# Stepwise mutation of a nanobody against a Sulfolobaceae GGDEF domain-containing protein

The starting design was a 124-residue nanobody modelled on a GGDEF domain-containing protein from Sulfolobaceae, across a face made of helices and strands. All structures and binding changes below were computed, and none was measured.

Target: MDGIKAGLLKLKEITQDVKVFRFEDQYTLVGIAKVGCRDKSKIVDAVLDEVYKHGDEFNLTILLLTRDSFEKIKDSLGEDITERVLAGSEEVL

Starting design: QVQLQESGGGLVQAGGSLRLSCTVSGRLSDTSAVGWFRQAAGKGREFVAAMIWSIGETYHTDSVKGRFTISKDSAKNTMYLQMNSLKPEDTAVYYCAHASFPNFQGRAEKYDNWGQGTQVTVSS

Modelled complex:
């Protein structure tokens, strides 16, 4: 979970709004941008670098979405664990 | 089960263009991703581009960015890869693939259904 928190915080530096979802063993970090991002792969790489500095491996996907795209898909991403991760509460559910 | 069929491969001169098609059939979920991988002789499958089918968000690997464009025609259930400014190093078998959950980090093992592949050969 330290790696997921680090990745989420890195993504927050790049976008204004971030979420993390869990579905079974799948983690999905979402950066919500005002407009479509041209450099998605570079942003994904920067976030992954922060995650893997902690030495953990996660079943992890990183999405960069507009607000409209996020609203269309959010209910399919699993449990919103953003506040738990940011607060530092790392419990396996 | 999701089924995938590629078409449009062939021989093209360097600097040329080619458009690949992938017909998608079966039921896709809201989180389904469909994308393109390629495999050069003697190498593993390399991620090229993908989209989240329901919302149309796209991702491209850096080596093809600006030259390749992924798109779809939802009425025809068809994904396209428009390949411009082709180089000999783009020579590969191109596969379309489906994942039930998006993965854009190049992890081929996360994709659960694959087409048969279509050969693209770029001559110098």
């Amino acid at each position: 979970m330290d790696g997921i928190k680090a990745g989420l915080l890195k993504l927050k530096e790049i976008t204004q709004d971030v979420k993390v979802f869990r579905f079974e063993d799948q983690y999905t970090l979402v950066g919500i941008a005002k407009v479509g991002c041209r450099d998605k792969s570079k942003i994904v790489d920067a976030v992954l670098d922060e995650v893997y500095k902690h030495g953990d491996e996660f079943n992890l996907t990183i999405l960069l979405l507009t607000r409209d795209s996020f609203e269309k898909i959010k209910d399919s991403l699993g449990e919103d664990i953003t506040e738990r991760v940011l607060a530092g509460s790392e419990e396996v559910l | 089960q999701v089924q995938l069929q590629e078409s449009g491969g062939g021989l093209v001169q360097a600097g040329g263009s080619l458009r690949l098609s992938c017909t998608v059939s079966g039921r896709l979920s809201d989180t389904s991703a469909v994308g393109w991988f390629r495999q050069a002789a003697g190498k593993g499958r390399e991620f090229v581009a993908a989209m989240i089918w329901s919302i149309g968000e796209t991702y491209h690997t850096d080596s093809v960015k600006g030259r390749f464009t992924i798109s779809k025609d939802s009425a025809k259930n068809t994904m396209y890869l428009q390949m411009n400014s082709l180089k000999p190093e783009d020579t590969a078998v191109y596969y379309c693939a489906h994942a039930s959950f998006p993965n854009f980090q190049g992890r081929a093992e996360k994709y659960d259904n694959w087409g048969q592949g279509t050969q693209v050969t770029v001559s110098s």

Numbering runs sequentially along each chain rather than by an antibody scheme. In the binder's CDR1, Asp30 and Thr31 met target Ser76. In CDR2, Ile52 and Ile55 covered target Leu63, Ser69, Lys72 and Ile73, while Glu57 and Tyr59 engaged target Lys40. In CDR3, Phe101 lay against target Gln26, Thr28 and Leu77, Pro102 and Phe104 against Leu63, and Gln105 against Val44 and Leu48.

## Step 1: R107S

Incorporating R107S was predicted to boost affinity. Neither arginine nor serine at this CDR3 position kept steady contact with the target, so direct contacts do not explain the gain. Nearby, binder Phe101 reached target Phe23, and Phe104 replaced Pro102 as backbone hydrogen-bond partner of target Thr61, suggesting that the loop resettled. The variant became the running best.

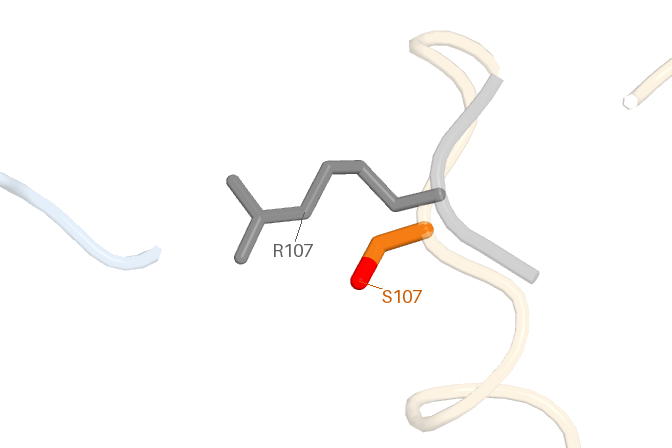
R107S, with the old side chain gray and the new one orange; target residues, blue in these close-ups, are too distant to appear. In every panel, a dashed line is a polar contact in that particular model; some don't hold up in repeat predictions, and the text doesn't count them.

## Step 2: I55M

The predicted outcome for I55M, against the running best, was a large loss. Ile55 in CDR2 had rested against target Ser69, Lys72 and Ile73, and methionine let go of Lys72. A compact, branched side chain probably fits this helical surface better than a long, flexible one.

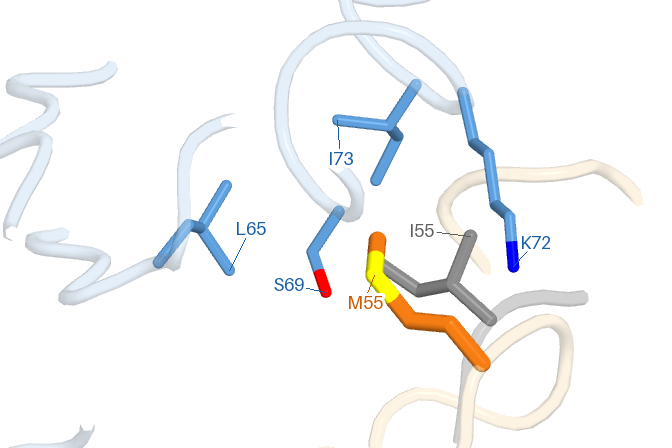
I55M beside target Leu65, Ser69, Lys72 and Ile73.

## Step 3: F101T

For F101T, the computed verdict was an impaired binder. The CDR3 phenylalanine had spanned target Phe23, Gln26 and Leu77, whereas threonine reached only Gln26. Its new hydrogen bond there apparently could not make up for the hydrophobic surface left uncovered.

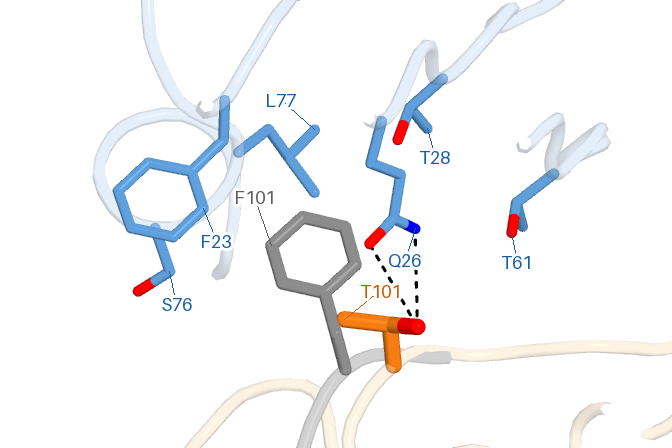
F101T among target Phe23, Gln26, Thr28 and Leu77.

## Step 4: S54G+Y59L

S54G+Y59L made predicted binding much weaker. In CDR2, Ser54 had only grazed target Ile73, and glycine made no lasting contact. Leu59 kept tyrosine's contacts with target Lys40 and Ser41 but lost Val44, and CDR3 lost hydrogen bonds to target Thr61. Either the smaller leucine or a loop loosened by glycine could have been responsible.

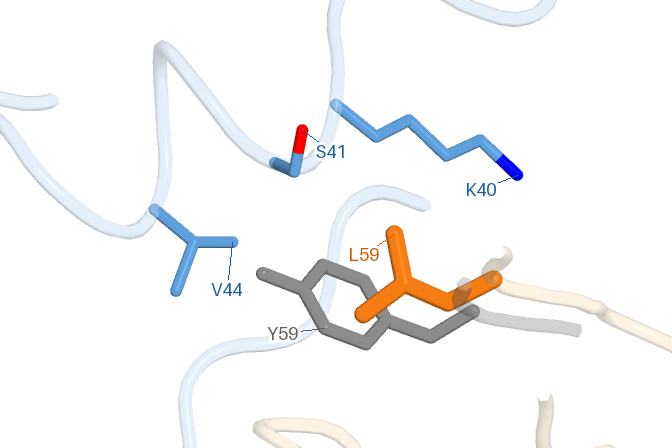
Y59L near target Lys40, Ser41 and Val44.

## Step 5: Y59R

Following Y59R, modelled binding was reduced. Arginine retained target Val44 but gave up Lys40 and Ser41, and the backbone hydrogen bond from binder Thr58 to Lys40 disappeared. A flexible, positive side chain may be a poor substitute for a flat ring next to that lysine.

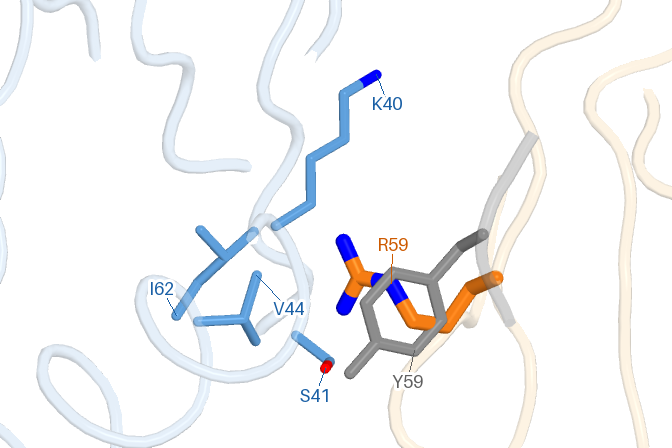
Y59R with target Lys40, Ser41, Val44 and Ile62.

## Step 6: E57V+K110H

E57V+K110H appeared to impair predicted binding severely. The variant could not be placed reliably on the target, so its contacts are unknown. Glu57 in CDR2 had formed a salt bridge with target Lys40 and touched Leu65, while Lys110 in CDR3 only brushed target Asn59. Removing the salt bridge is the likelier cause, although neither mutation was tested alone.

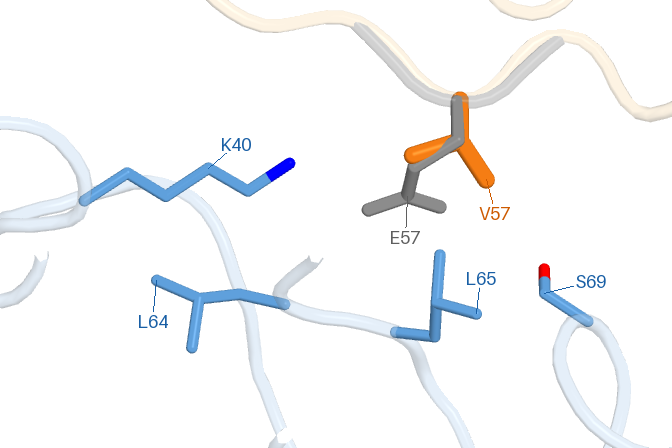
E57V laid onto the earlier design's pose, near target Lys40, Leu64, Leu65 and Ser69.

## Step 7: D30G+P102Y

Incorporating D30G+P102Y was predicted to reduce affinity sharply. Glycine removed the hydrogen bond from CDR1 to target Ser76. In CDR3, Tyr102 traded proline's backbone hydrogen bond to target Gln26 for one to Thr61 and reached Leu63, Ile73 and Leu77, but neighbouring Phe101 lost target Phe23. The added packing may have been outweighed by the lost contacts or by greater flexibility in either loop.

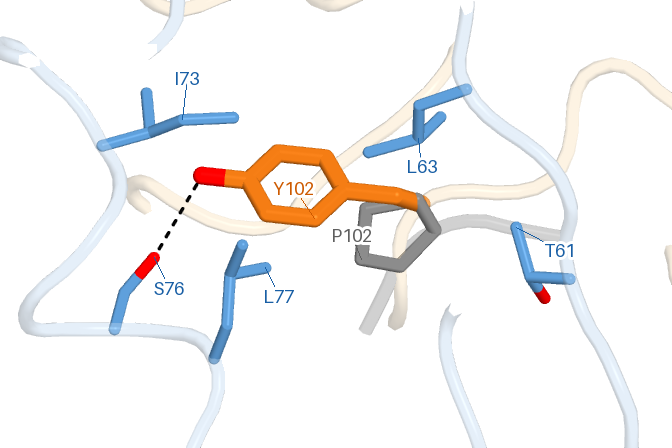
P102Y facing target Thr61, Leu63, Ile73 and Leu77.

## Step 8: Q105K+K110D

Relative to the running best, Q105K+K110D gave a large predicted loss. Gln105 in CDR3 had touched target Val44, Leu48 and Ile62 and hydrogen-bonded to Thr61 and the Ile62 backbone. Lysine kept only Leu48 and added a salt bridge with Asp45, while Asp110 lost a marginal contact with target Asn59. The new ion pair may have been a poor trade for bonds to the strand, but Asp110 could also have contributed.

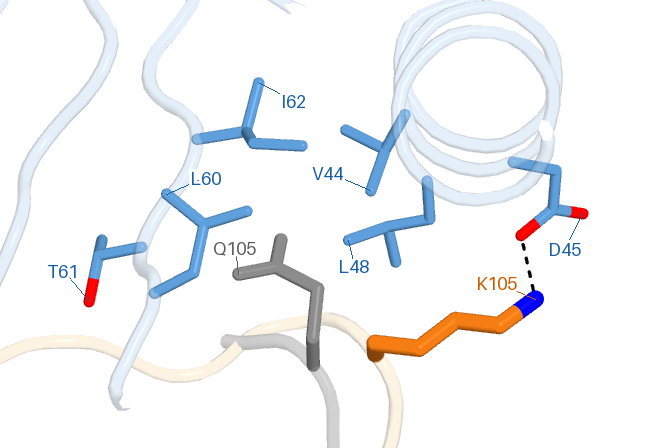
Q105K among target Val44, Asp45, Leu48, Thr61 and Ile62.

## Step 9: F101Y

The computed verdict on F101Y was an improved binder. Tyrosine preserved the ring's contacts with target Phe23, Gln26 and Leu77 and added hydrogen bonds to Thr28 and the Leu77 backbone. Its hydroxyl probably satisfied polar groups at the rim of this hydrophobic patch. Although binder Thr58 and Tyr59 lost contact with target Lys40, the variant became the running best, now carrying R107S+F101Y.

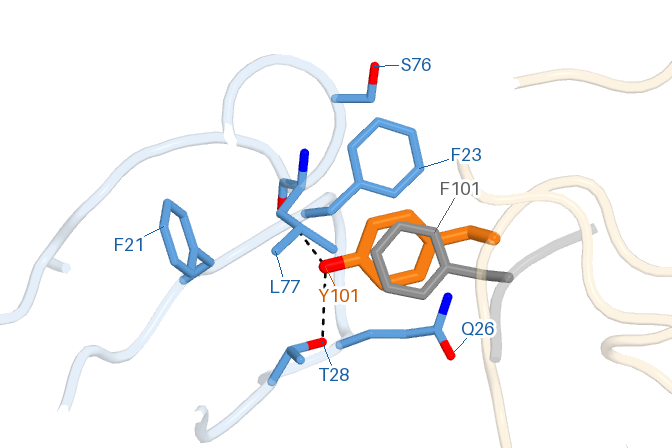
F101Y surrounded by target Phe21, Phe23, Gln26, Thr28 and Leu77.

## Step 10: I52V+N103D

I52V+N103D made predicted binding far weaker, and the modelled placement was too uncertain to reveal new contacts. Previously, Ile52 in CDR2 had touched target Leu63, and Asn103 in CDR3 had hydrogen-bonded to target Gln26. Valine shortens the hydrophobic reach and aspartate brings a charge into the interface, and either could have mattered.

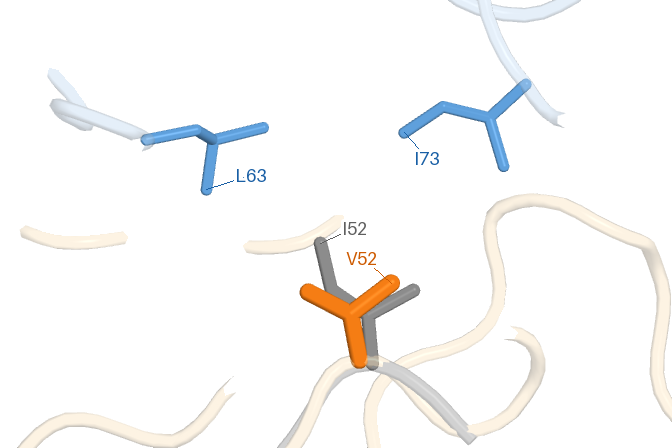
I52V laid onto the earlier design's pose, beside target Leu63 and Ile73.

## Step 11: S100P+F104L

Following S100P+F104L, predicted binding was enhanced. Position 100 in CDR3 had no steady target contact before or after, and Leu104 reproduced phenylalanine's backbone hydrogen bond to target Thr61 and its packing against Thr61 and Leu63. Elsewhere, binder Ser54 gained a backbone hydrogen bond to target Lys72, and binder Tyr59 and Lys65 engaged target Asp45. Proline may have stiffened the loop, or leucine may have let it seat better. Both mutations were carried into the running best.

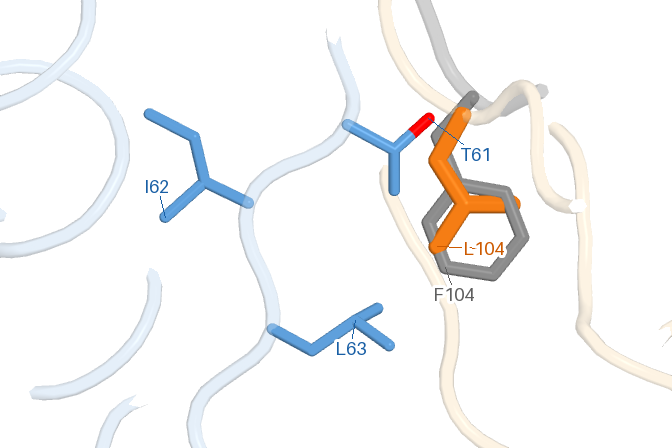
F104L against target Thr61, Ile62 and Leu63.

## Step 12: E57D+Y101R

E57D+Y101R appeared to impair modelled binding. Asp57 maintained the salt bridge with target Lys40 and the contact with Leu65. Arg101 still touched target Phe23 and hydrogen-bonded to Gln26 and the backbone of Ser76 and Leu77, but lost tyrosine's packing against Gln26, Thr28 and Leu77 and its bond to Thr28. The contacts pointed to position 101, though this pair alone could not establish that.

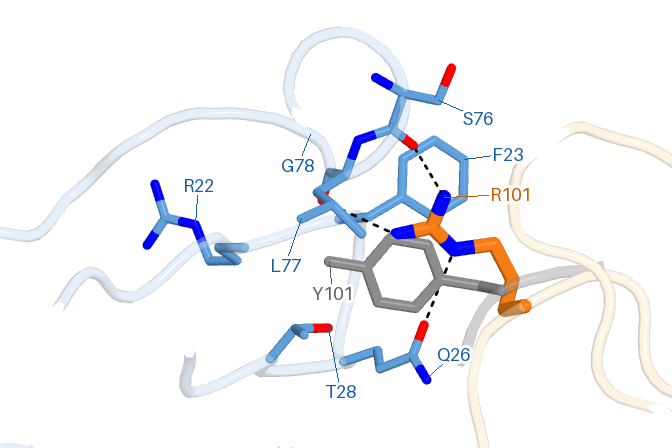
Y101R, paired here with E57D, near target Phe23, Gln26, Thr28, Ser76 and Leu77.

## Step 13: N103H

Incorporating N103H was predicted to reduce affinity. Asn103 had by now formed a backbone hydrogen bond with target Thr61, whereas histidine bonded to and leaned against Gln26. Binder Tyr101 lost its packing with target Thr28, and Pro102 with Thr61 and Leu77, suggesting that the bulkier ring displaced this stretch of CDR3.

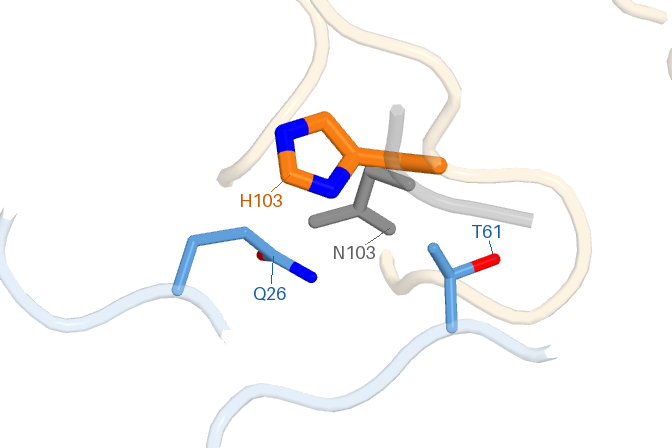
N103H with target Gln26 and Thr61.

## Step 14: G56E

Compared with the running best, the predicted outcome for G56E was a wash. Neither residue at this CDR2 position held a contact with the target, so the added carboxylate probably faced solvent. The mutation was not retained.

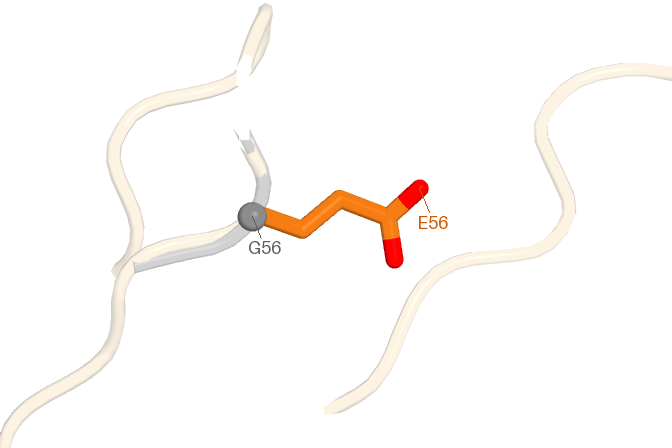
G56E, with no target residue close enough to be drawn.

## Step 15: Y59E

For Y59E, the computed verdict was a greatly impaired binder. Tyr59 had lain against target Val44 and hydrogen-bonded to Asp45, but glutamate merely skimmed Ser41. Losing the ring was probably compounded by repulsion from Asp45, consistent with the milder predicted loss for arginine in step 5.

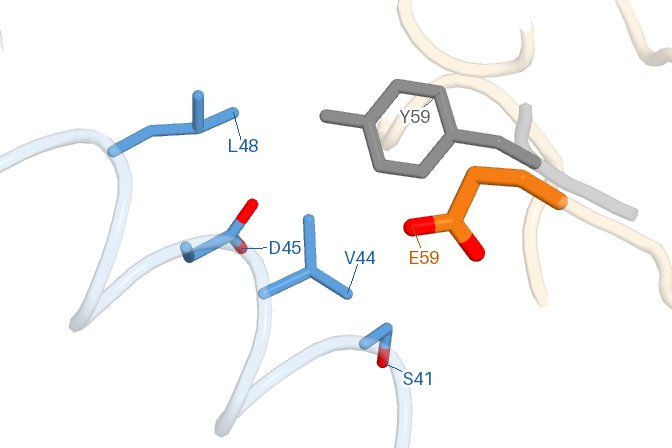
Y59E beside target Ser41, Val44, Asp45 and Leu48.

## Step 16: Y101R

Y101R on its own made predicted binding weaker. Arginine touched target Phe23 and Gln26 and hydrogen-bonded to Gln26 and the Ser76 and Leu77 backbone, but again lost Thr28 and the packing against Leu77. Polar bonds apparently could not replace the ring's fit. This mutation was therefore enough to account for a predicted loss like that in step 12.

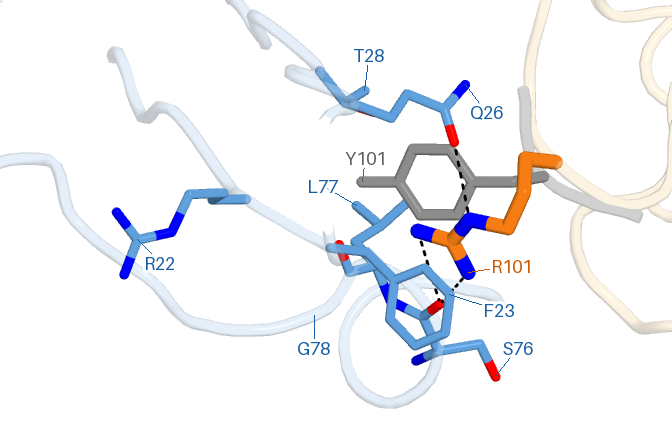
Y101R alone among target Phe23, Gln26, Thr28, Ser76 and Leu77.

## Step 17: T31N

Following T31N, predicted binding was strongly reduced. Thr31 in CDR1 had rested against target Ser76 and Leu77. Asparagine kept Ser76 and hydrogen-bonded to its backbone but lost Leu77, probably for want of threonine's methyl group. Binder Ser54, Tyr101 and Pro102 also lost contacts, suggesting a wider disturbance.

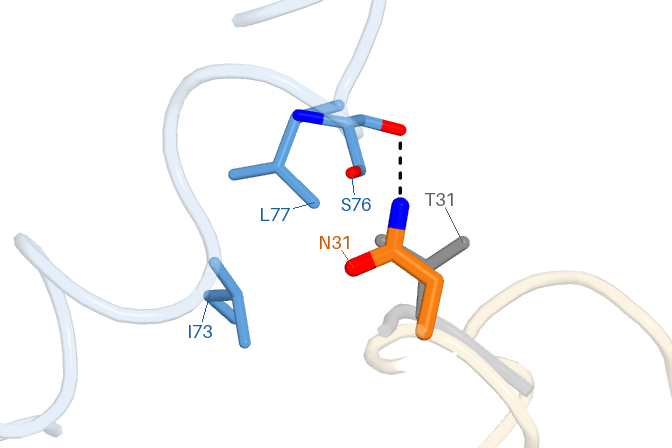
T31N next to target Ile73, Ser76 and Leu77.

## Step 18: Y101L

Y101L appeared to impair predicted binding heavily. Leucine touched target Phe23 and Gln26 but lost all of tyrosine's packing and hydrogen bonding with Thr28 and Leu77. Hydrophobicity alone was evidently insufficient, and leucine probably fared worse than arginine because it could neither reach as far nor form side-chain hydrogen bonds.

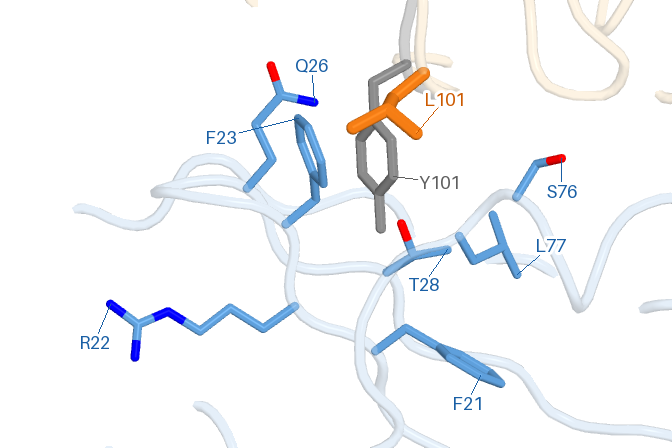
Y101L among target Phe21, Phe23, Gln26, Thr28 and Leu77.

## The final design

The best design overall came from step 11 and carried S100P+F101Y+F104L+R107S, all in CDR3. It was predicted to bind far better than the starting design, and its interface was modelled with confidence.

Final design: QVQLQESGGGLVQAGGSLRLSCTVSGRLSDTSAVGWFRQAAGKGREFVAAMIWSIGETYHTDSVKGRFTISKDSAKNTMYLQMNSLKPEDTAVYYCAHAPYPNLQGSAEKYDNWGQGTQVTVSS

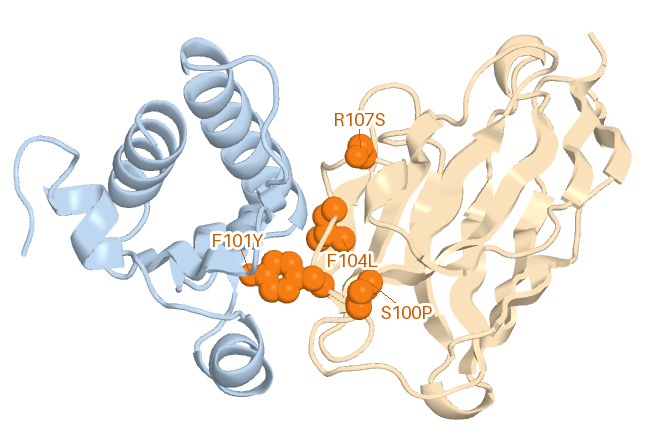
The final complex, with the target pale blue, the binder pale orange and side chains that differ from the start as orange spheres.

## What the target wants from a binder

The predictions favored an aromatic ring with a polar tip at binder position 101, covering target Phe23, Gln26 and Leu77 while hydrogen-bonding to Thr28 and the Leu77 backbone. Tyrosine served best. Binder Pro102, Asn103 and Leu104 held target Thr61 through backbone hydrogen bonds, with Leu104 covering Leu63 and Gln105 bonding to the Ile62 backbone. Serine was preferred to arginine at 107, and Pro100 with Leu104 was favored as a pair.

On the target's helices, the models favored branched binder side chains, with Thr31 against Leu77 and Ile55 against Lys72 and Ile73, along with Tyr59 against Val44 and Asp45. An acid at binder position 57 facing target Lys40, and Ile52 on target Leu63, also seemed worth keeping, though they were changed only in pairs. Position 56 tolerated glutamate.

The predictions argued against non-aromatic residues at 101, charged residues at 59, methionine at 55, histidine at 103 and asparagine at 31. New polar bonds that came at the expense of hydrophobic packing were repeatedly disfavored, whereas the tyrosine at 101 added them while keeping its ring in place.